Minibinder design against a DUF2158 domain-containing protein from the Telluria group

Target sequence: MDRERPKEGDLVRPIGWHQKMIVVAIQGGDIRCRWNDDDGEHEQDFPAGQLETVRRGADFSAHPERSRVTHRP

Starting binder: SLSEAEVERLLERVLARFSERDVRRLVEFFEEHRGDFEARVRILMRLMRENGIEASPRTVREMVRFIVKKGTYWVVGVWWRIQREKAAQQ

In silico complex, binder last:
């Protein structure tokens, strides 16, 4: 798994967990992530060292894997 | 009633006593019982008691509401930060 810093648009997850999230902002050592579940849409900061990149945003052809977080691509 | 900041601080103290297994049980139970607020209250209260923490049912309800508002994975993020801080002190 690539351990480089999370970047805006990346698909990430907390190390050791299965919940995938989209990076929506970088604020120093904190990474703001967005995800959806049955309780709603959530947005929360995670320490960069806790996240692992599942797929880089640049690796999606123009768009994420058709996932919609707050808008339709 | 407690402010959001007060509830957050209480939850951080609770989570500092939780093991990784406790956090996994909490998060997985919350995922399995979406929409069942009282079940979520019961598991959090149980895990707190297993770790020697007492709180009124009203306070535990406030904690569950906070977790639902922040998203269940907020728990994971905070717990991990606490572990990193503990490791840095060794």
């Amino acid at each position: 798994m690539d351990r480089e810093r999370p970047k805006e648009g990346d698909l990430v997850r907390p190390i050791g967990w299965h919940q995938k999230m989209i990076v929506v902002a970088i604020q120093g050592g904190d990474i703001r992530c967005r995800w959806n579940d049955d309780d709603g849409e959530h947005e929360q900061d995670f320490p960069a060292g806790q996240l692992e990149t599942v797929r880089r945003g640049a690796d999606f052809s123009a768009h994420p894997e058709r996932s919609r977080v707050t808008h339709r691509p | 009633s407690l402010s959001e900041a007060e509830v957050e601080r209480l939850l951080e103290r609770v989570l500092a006593r939780f093991s990784e297994r406790d956090v996994r049980r909490l998060v997985e139970f919350f995922e399995e019982h979406r929409g069942d607020f009282e079940a979520r209250v019961r598991i959090l209260m149980r895990l707190m008691r297993e770790n020697g923490i007492e709180a009124s049912p009203r306070t535990v309800r406030e904690m569950v509401r906070f977790i639902v508002k922040k998203g269940t994975y907020w728990v994971v993020g905070v717990w991990w930060r606490i572990q990193r801080e503990k490791a840095a002190q060794q």

All structures and binding changes below were predicted by computer, not measured.

1. E31M/Y73E changed binder Glu31, which grazed target His18 and Gln19, and Tyr73, which rested against target Trp17, Gln19, Met21 and Trp35. Computed binding went down, and the starting design remained the template. The candidate could not be placed reliably. A charged glutamate probably suited that largely nonpolar patch poorly, although the replacements were not tested separately.

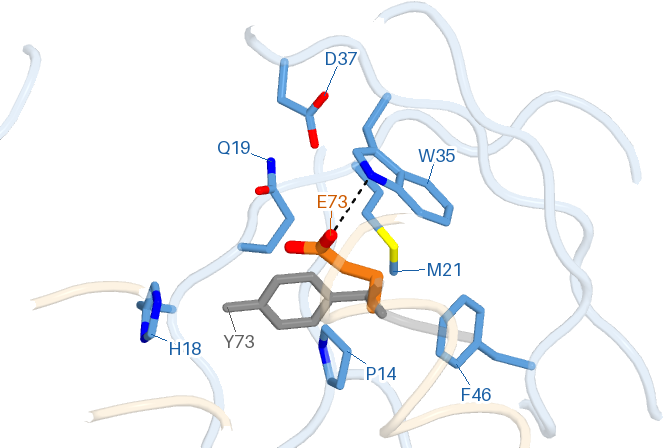
Y73E, with the old side chain in gray, the new one in orange and target residues, including Gln19, Met21 and Trp35, in blue. Each close-up shows one of several predicted models, with close polar atoms joined by dashes; some don't hold up in repeat predictions, and the text doesn't count them.

2. G77H/W80N altered helix 5, where Gly77 lay just within reach of target Phe46 and Trp80 leaned on target Pro47 and Gln50. The modelled interface deteriorated, leaving no dependable binding arrangement. Crowding at position 77, lost packing at 80, or both may have been responsible.

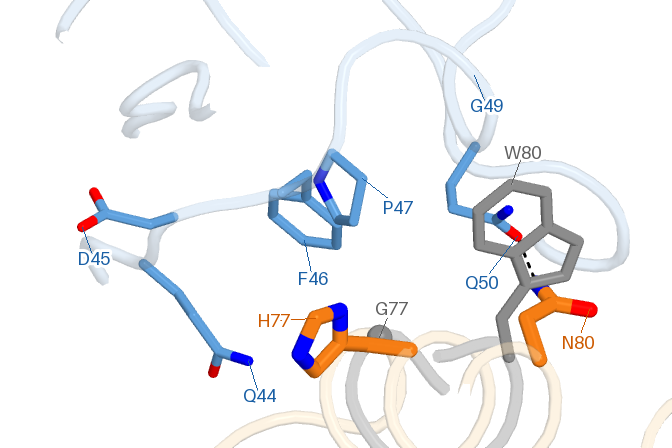
G77H and W80N beside target Phe46, Pro47 and Gln50.

3. E28D/K69R made charge-preserving replacements at Glu28 in helix 2, which had no consistent target contact, and Lys69 in helix 4, which brushed target His42. Computed binding went up, and this candidate became the template. Asp28 lightly touched target Trp17, and Arg69 formed a backbone hydrogen bond with His42. Binder Trp74 also gained a backbone hydrogen bond to target Gln44, and Trp80 a hydrogen bond to target Gln50. The binder may have seated more closely, but neither replacement could be credited alone.

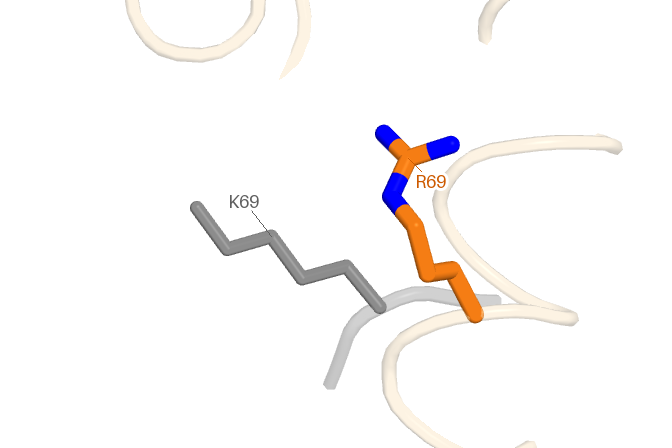
K69R, with no target residue near enough to be drawn.

4. D28E/R84K reversed the replacement beside target Trp17 and changed Arg84 in helix 5, which formed a salt bridge with target Asp30. The modelled interface deteriorated. Neither new residue kept a stable target contact, and the recently gained hydrogen bonds from binder Trp74 and Trp80 disappeared. Losing the salt bridge may have loosened helix 5, though the reversal could also have contributed.

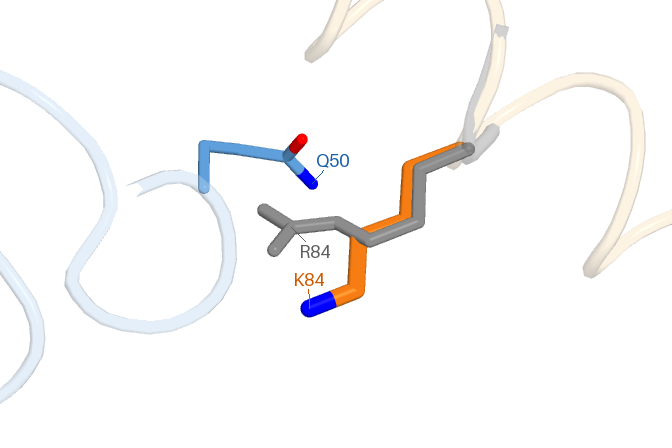
R84K and target Gln50, with the old binder superimposed on the new pose.

5. G77F put an aromatic ring on the binder where glycine had skimmed target Gln44, Asp45 and Phe46. Computed binding went down, and the binder's placement became uncertain. Together with the earlier histidine, this suggested that helix 5 passed too close to the target strand to accommodate a bulky side chain.

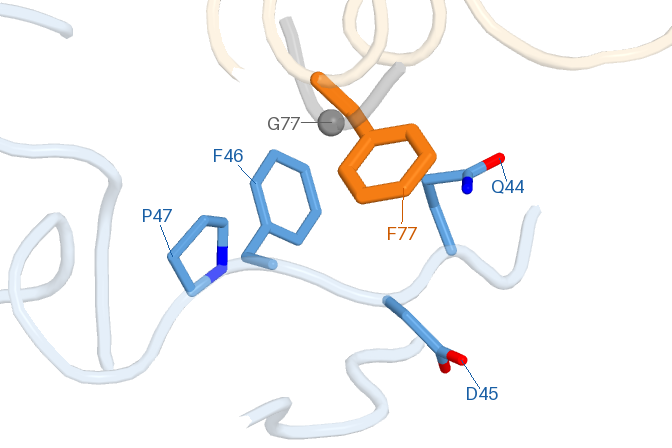
G77F facing target Gln44, Asp45 and Phe46.

6. R24V/V78T/W80H changed Arg24, which lay against target Trp17; Val78, in marginal contact with target Gln44; and Trp80, which covered target Pro47 and hydrogen-bonded to Gln50. The modelled interface deteriorated sharply, with no trustworthy pose. Valine lacks arginine's reach across a tryptophan ring, and histidine offers less surface than tryptophan, but the loss could not be assigned to one replacement.

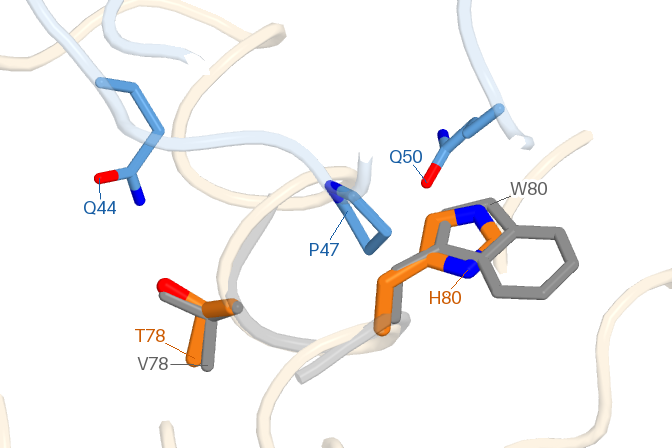
V78T and W80H near target Gln44, Pro47 and Gln50, with the candidate superimposed on the template's pose.

7. V23A/E31Q acted on helix 2, where Val23 lightly touched target Trp17 and Glu31 hydrogen-bonded to target His18 in this template. Computed binding went down steeply, and no convincing complex emerged. Less nonpolar surface beside Trp17 or a missing charge beside His18 might have mattered, though such modest contacts hardly explained so large a change.

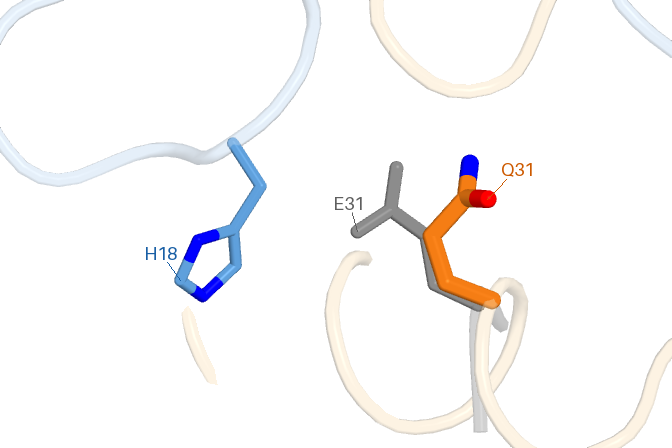
E31Q next to target His18.

8. R84A removed the binder side chain that paired with target Asp30. A large deterioration of the modelled interface followed, and the binder had no well-defined position. Because this replacement stood alone, it pointed to Arg84 as an anchor for helix 5, probably through a salt bridge that alanine cannot make.

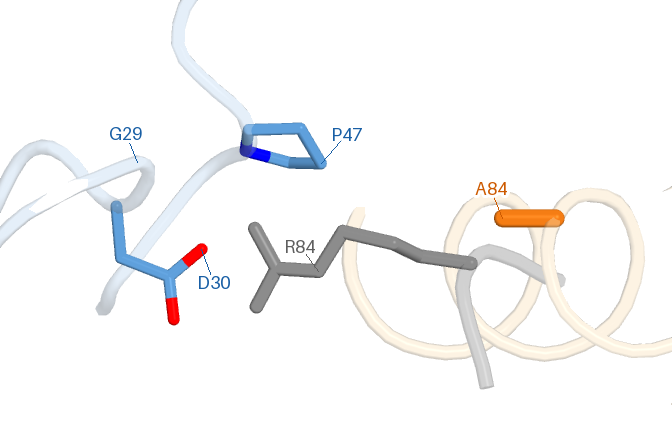
R84A near target Gly29, Asp30 and Pro47.

9. E31I/R69I/R84K replaced Glu31, hydrogen-bonded to target His18; Arg69, which shared a backbone hydrogen bond with target His42; and Arg84, the partner of target Asp30. Computed binding went far down, and the docking was unreliable. Isoleucine has no polar side-chain group and lysine is shorter than arginine, so several polar interactions may have suffered together.

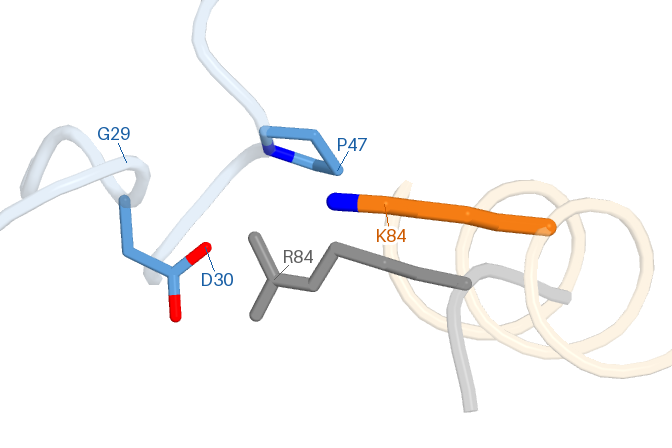
R84K alongside target Gly29, Asp30 and Pro47.

10. W80N, this time alone, exchanged the binder ring lying on target Pro47 and Gln50 for a small amide. The modelled interface deteriorated greatly, yielding no credible pose. This template apparently relied on the ring's packing, or tolerated a short polar group poorly in its place.

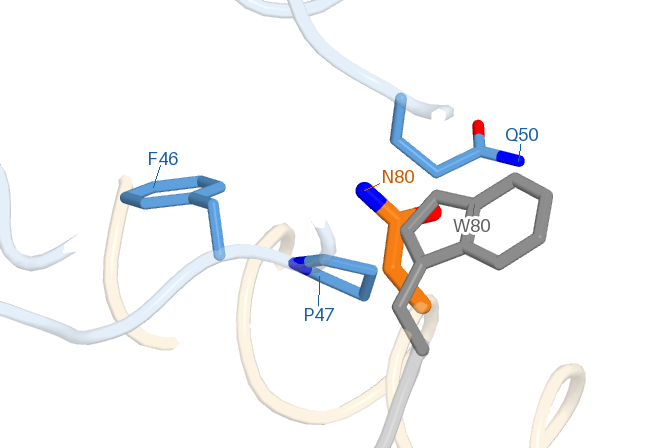
W80N near target Phe46, Pro47 and Gln50.

11. V27S/K70N/V78D changed Val27, which sat on target Trp17; Lys70, which made a backbone hydrogen bond with target His42; and Val78, at the edge of target Gln44. Computed binding went down heavily, and the pose was unresolved. Trading nonpolar valines for serine and aspartate could have weakened both packing and the helices themselves, although the individual effects were unknown.

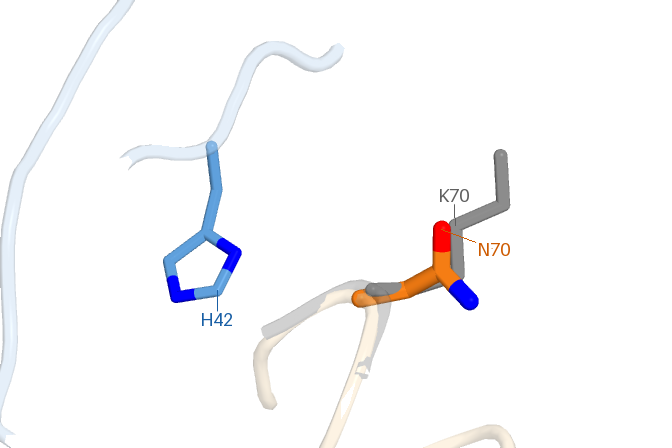
K70N and target His42, with the candidate overlaid on the template's pose.

12. W74A trimmed a helix 5 tryptophan that pressed against target Gln44 and made a backbone hydrogen bond with it. The modelled interface improved greatly, and the candidate was adopted as the template. Ala74 still packed against Gln44, though the hydrogen bond was gone. A methyl group was apparently enough here, perhaps letting the helix settle more comfortably, and alanine also favors helical structure.

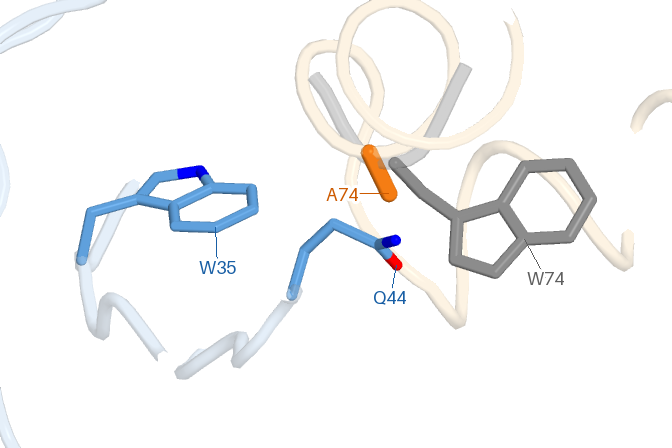
W74A beside target Trp35 and Gln44.

13. R84K was now tested alone, at the binder arginine bridging to target Asp30. Computed binding went down. Lys84 kept the salt bridge, so positive charge was evidently not the whole requirement. Arginine's longer reach and flat guanidinium group probably fitted the site better.

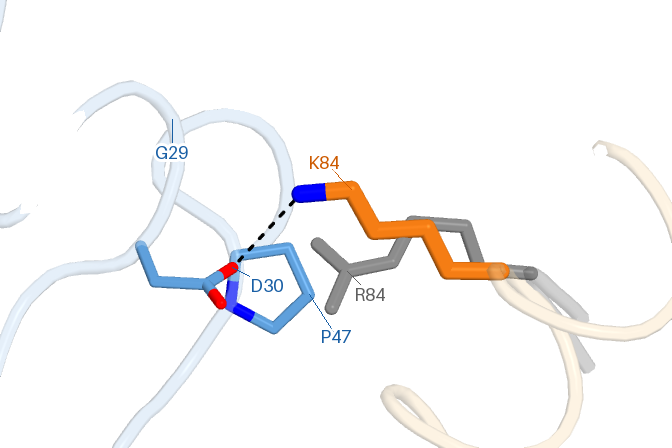
R84K with target Gly29, Asp30 and Pro47.

14. F37P/P57E/W80G changed Phe37 in helix 3 and Pro57 in helix 4, neither in regular contact with the target, and Trp80, still resting on target Pro47 and Gln50. The modelled interface improved, making this the new template. Pro37 and Glu57 made no lasting target contacts, and Gly80 only grazed Pro47 and Gln50. However, binder Val76 gained packing on target Pro14 and a backbone hydrogen bond with Gln50, while binder Arg81 came to lie against target Asp45. Removing the ring may have let helix 5 shift. The contrast with W80N could reflect glycine's smaller size, the presence of Ala74 or the accompanying replacements.

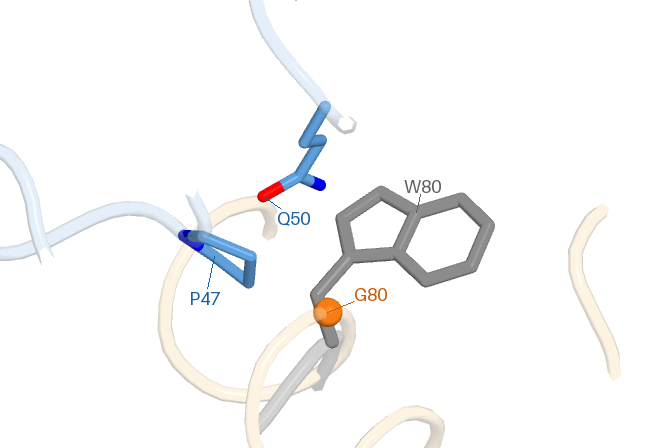
W80G near target Pro47 and Gln50.

15. A74N introduced an amide where the binder's alanine packed against target Gln44. Computed binding went down markedly. Asn74 kept that packing and hydrogen-bonded to Gln44, and binder Arg81 gained a hydrogen bond to the backbone of target Asp45, but the backbone bond between binder Arg69 and target His42 was lost. The larger side chain probably disturbed the fit along the strand by more than the new bonds repaid.

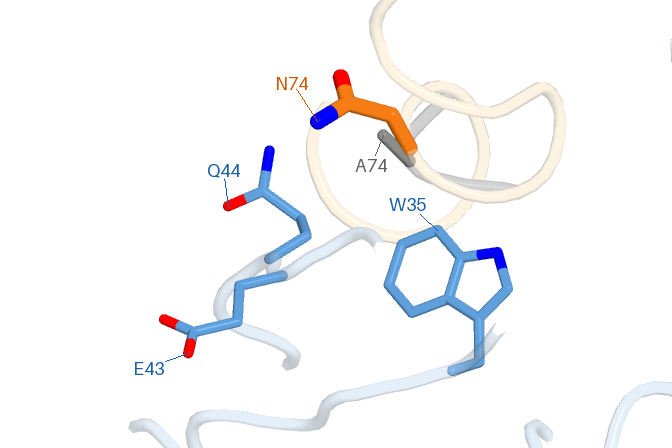
A74N with target Trp35, Glu43 and Gln44.

16. A74Y placed an aromatic ring at the same binder position, where alanine met target Gln44. The modelled interface deteriorated severely. Tyr74 still packed on Gln44, binder Glu31 and Tyr73 gained hydrogen bonds to target His18, and binder Arg40 formed a salt bridge with target Asp39. Meanwhile, binder Val76 lost its packing on target Phe46, and Arg81 its packing on target Asp45. The ring probably tilted helix 5 away from the strand, consistent with alanine also outperforming tryptophan and asparagine.

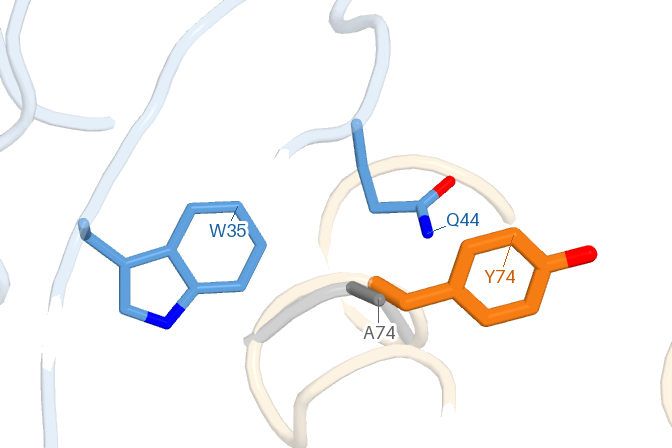
A74Y next to target Trp35 and Gln44.

The best design was candidate 14, carrying E28D/F37P/P57E/K69R/W74A/W80G. Its computed binding was far above that of the starting design, and its interface was predicted with confidence.

Final binder: SLSEAEVERLLERVLARFSERDVRRLVDFFEEHRGDPEARVRILMRLMRENGIEASERTVREMVRFIVRKGTYAVVGVWGRIQREKAAQQ

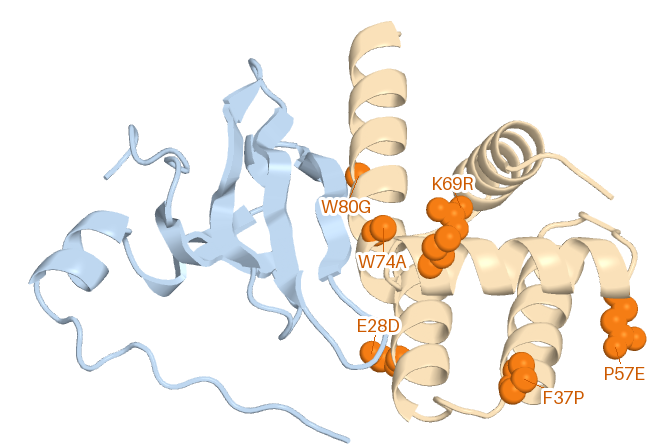
The whole final complex, with the target in pale blue, the binder in pale orange and side chains that differ from the start as orange spheres.

Overall, the predictions favored nonpolar cover for target Trp17, supplied by binder Val23, Val27, Val76 and the long side chain of Arg24. Binder Tyr73 extended this patch to target Gln19, Met21 and Trp35, and Val76 to Pro14 and Phe46, though none of these binder positions was varied alone. Binder residues 69 to 71 held target His42 through backbone hydrogen bonds. Arginines met the target's acidic residues: Arg34 at Asp38, and Arg81 and Arg84 at Asp30, with arginine preferred to lysine or alanine at 84. Along the target strand from Gln44 to Pro47, the predictions favored small binder residues, namely alanine at 74 and glycine at 77, with glycine at 80 supported only in combination. The replacements to avoid were larger side chains at 74, rings at 77, loss of Arg84 and, at least on the earlier templates, asparagine at 80.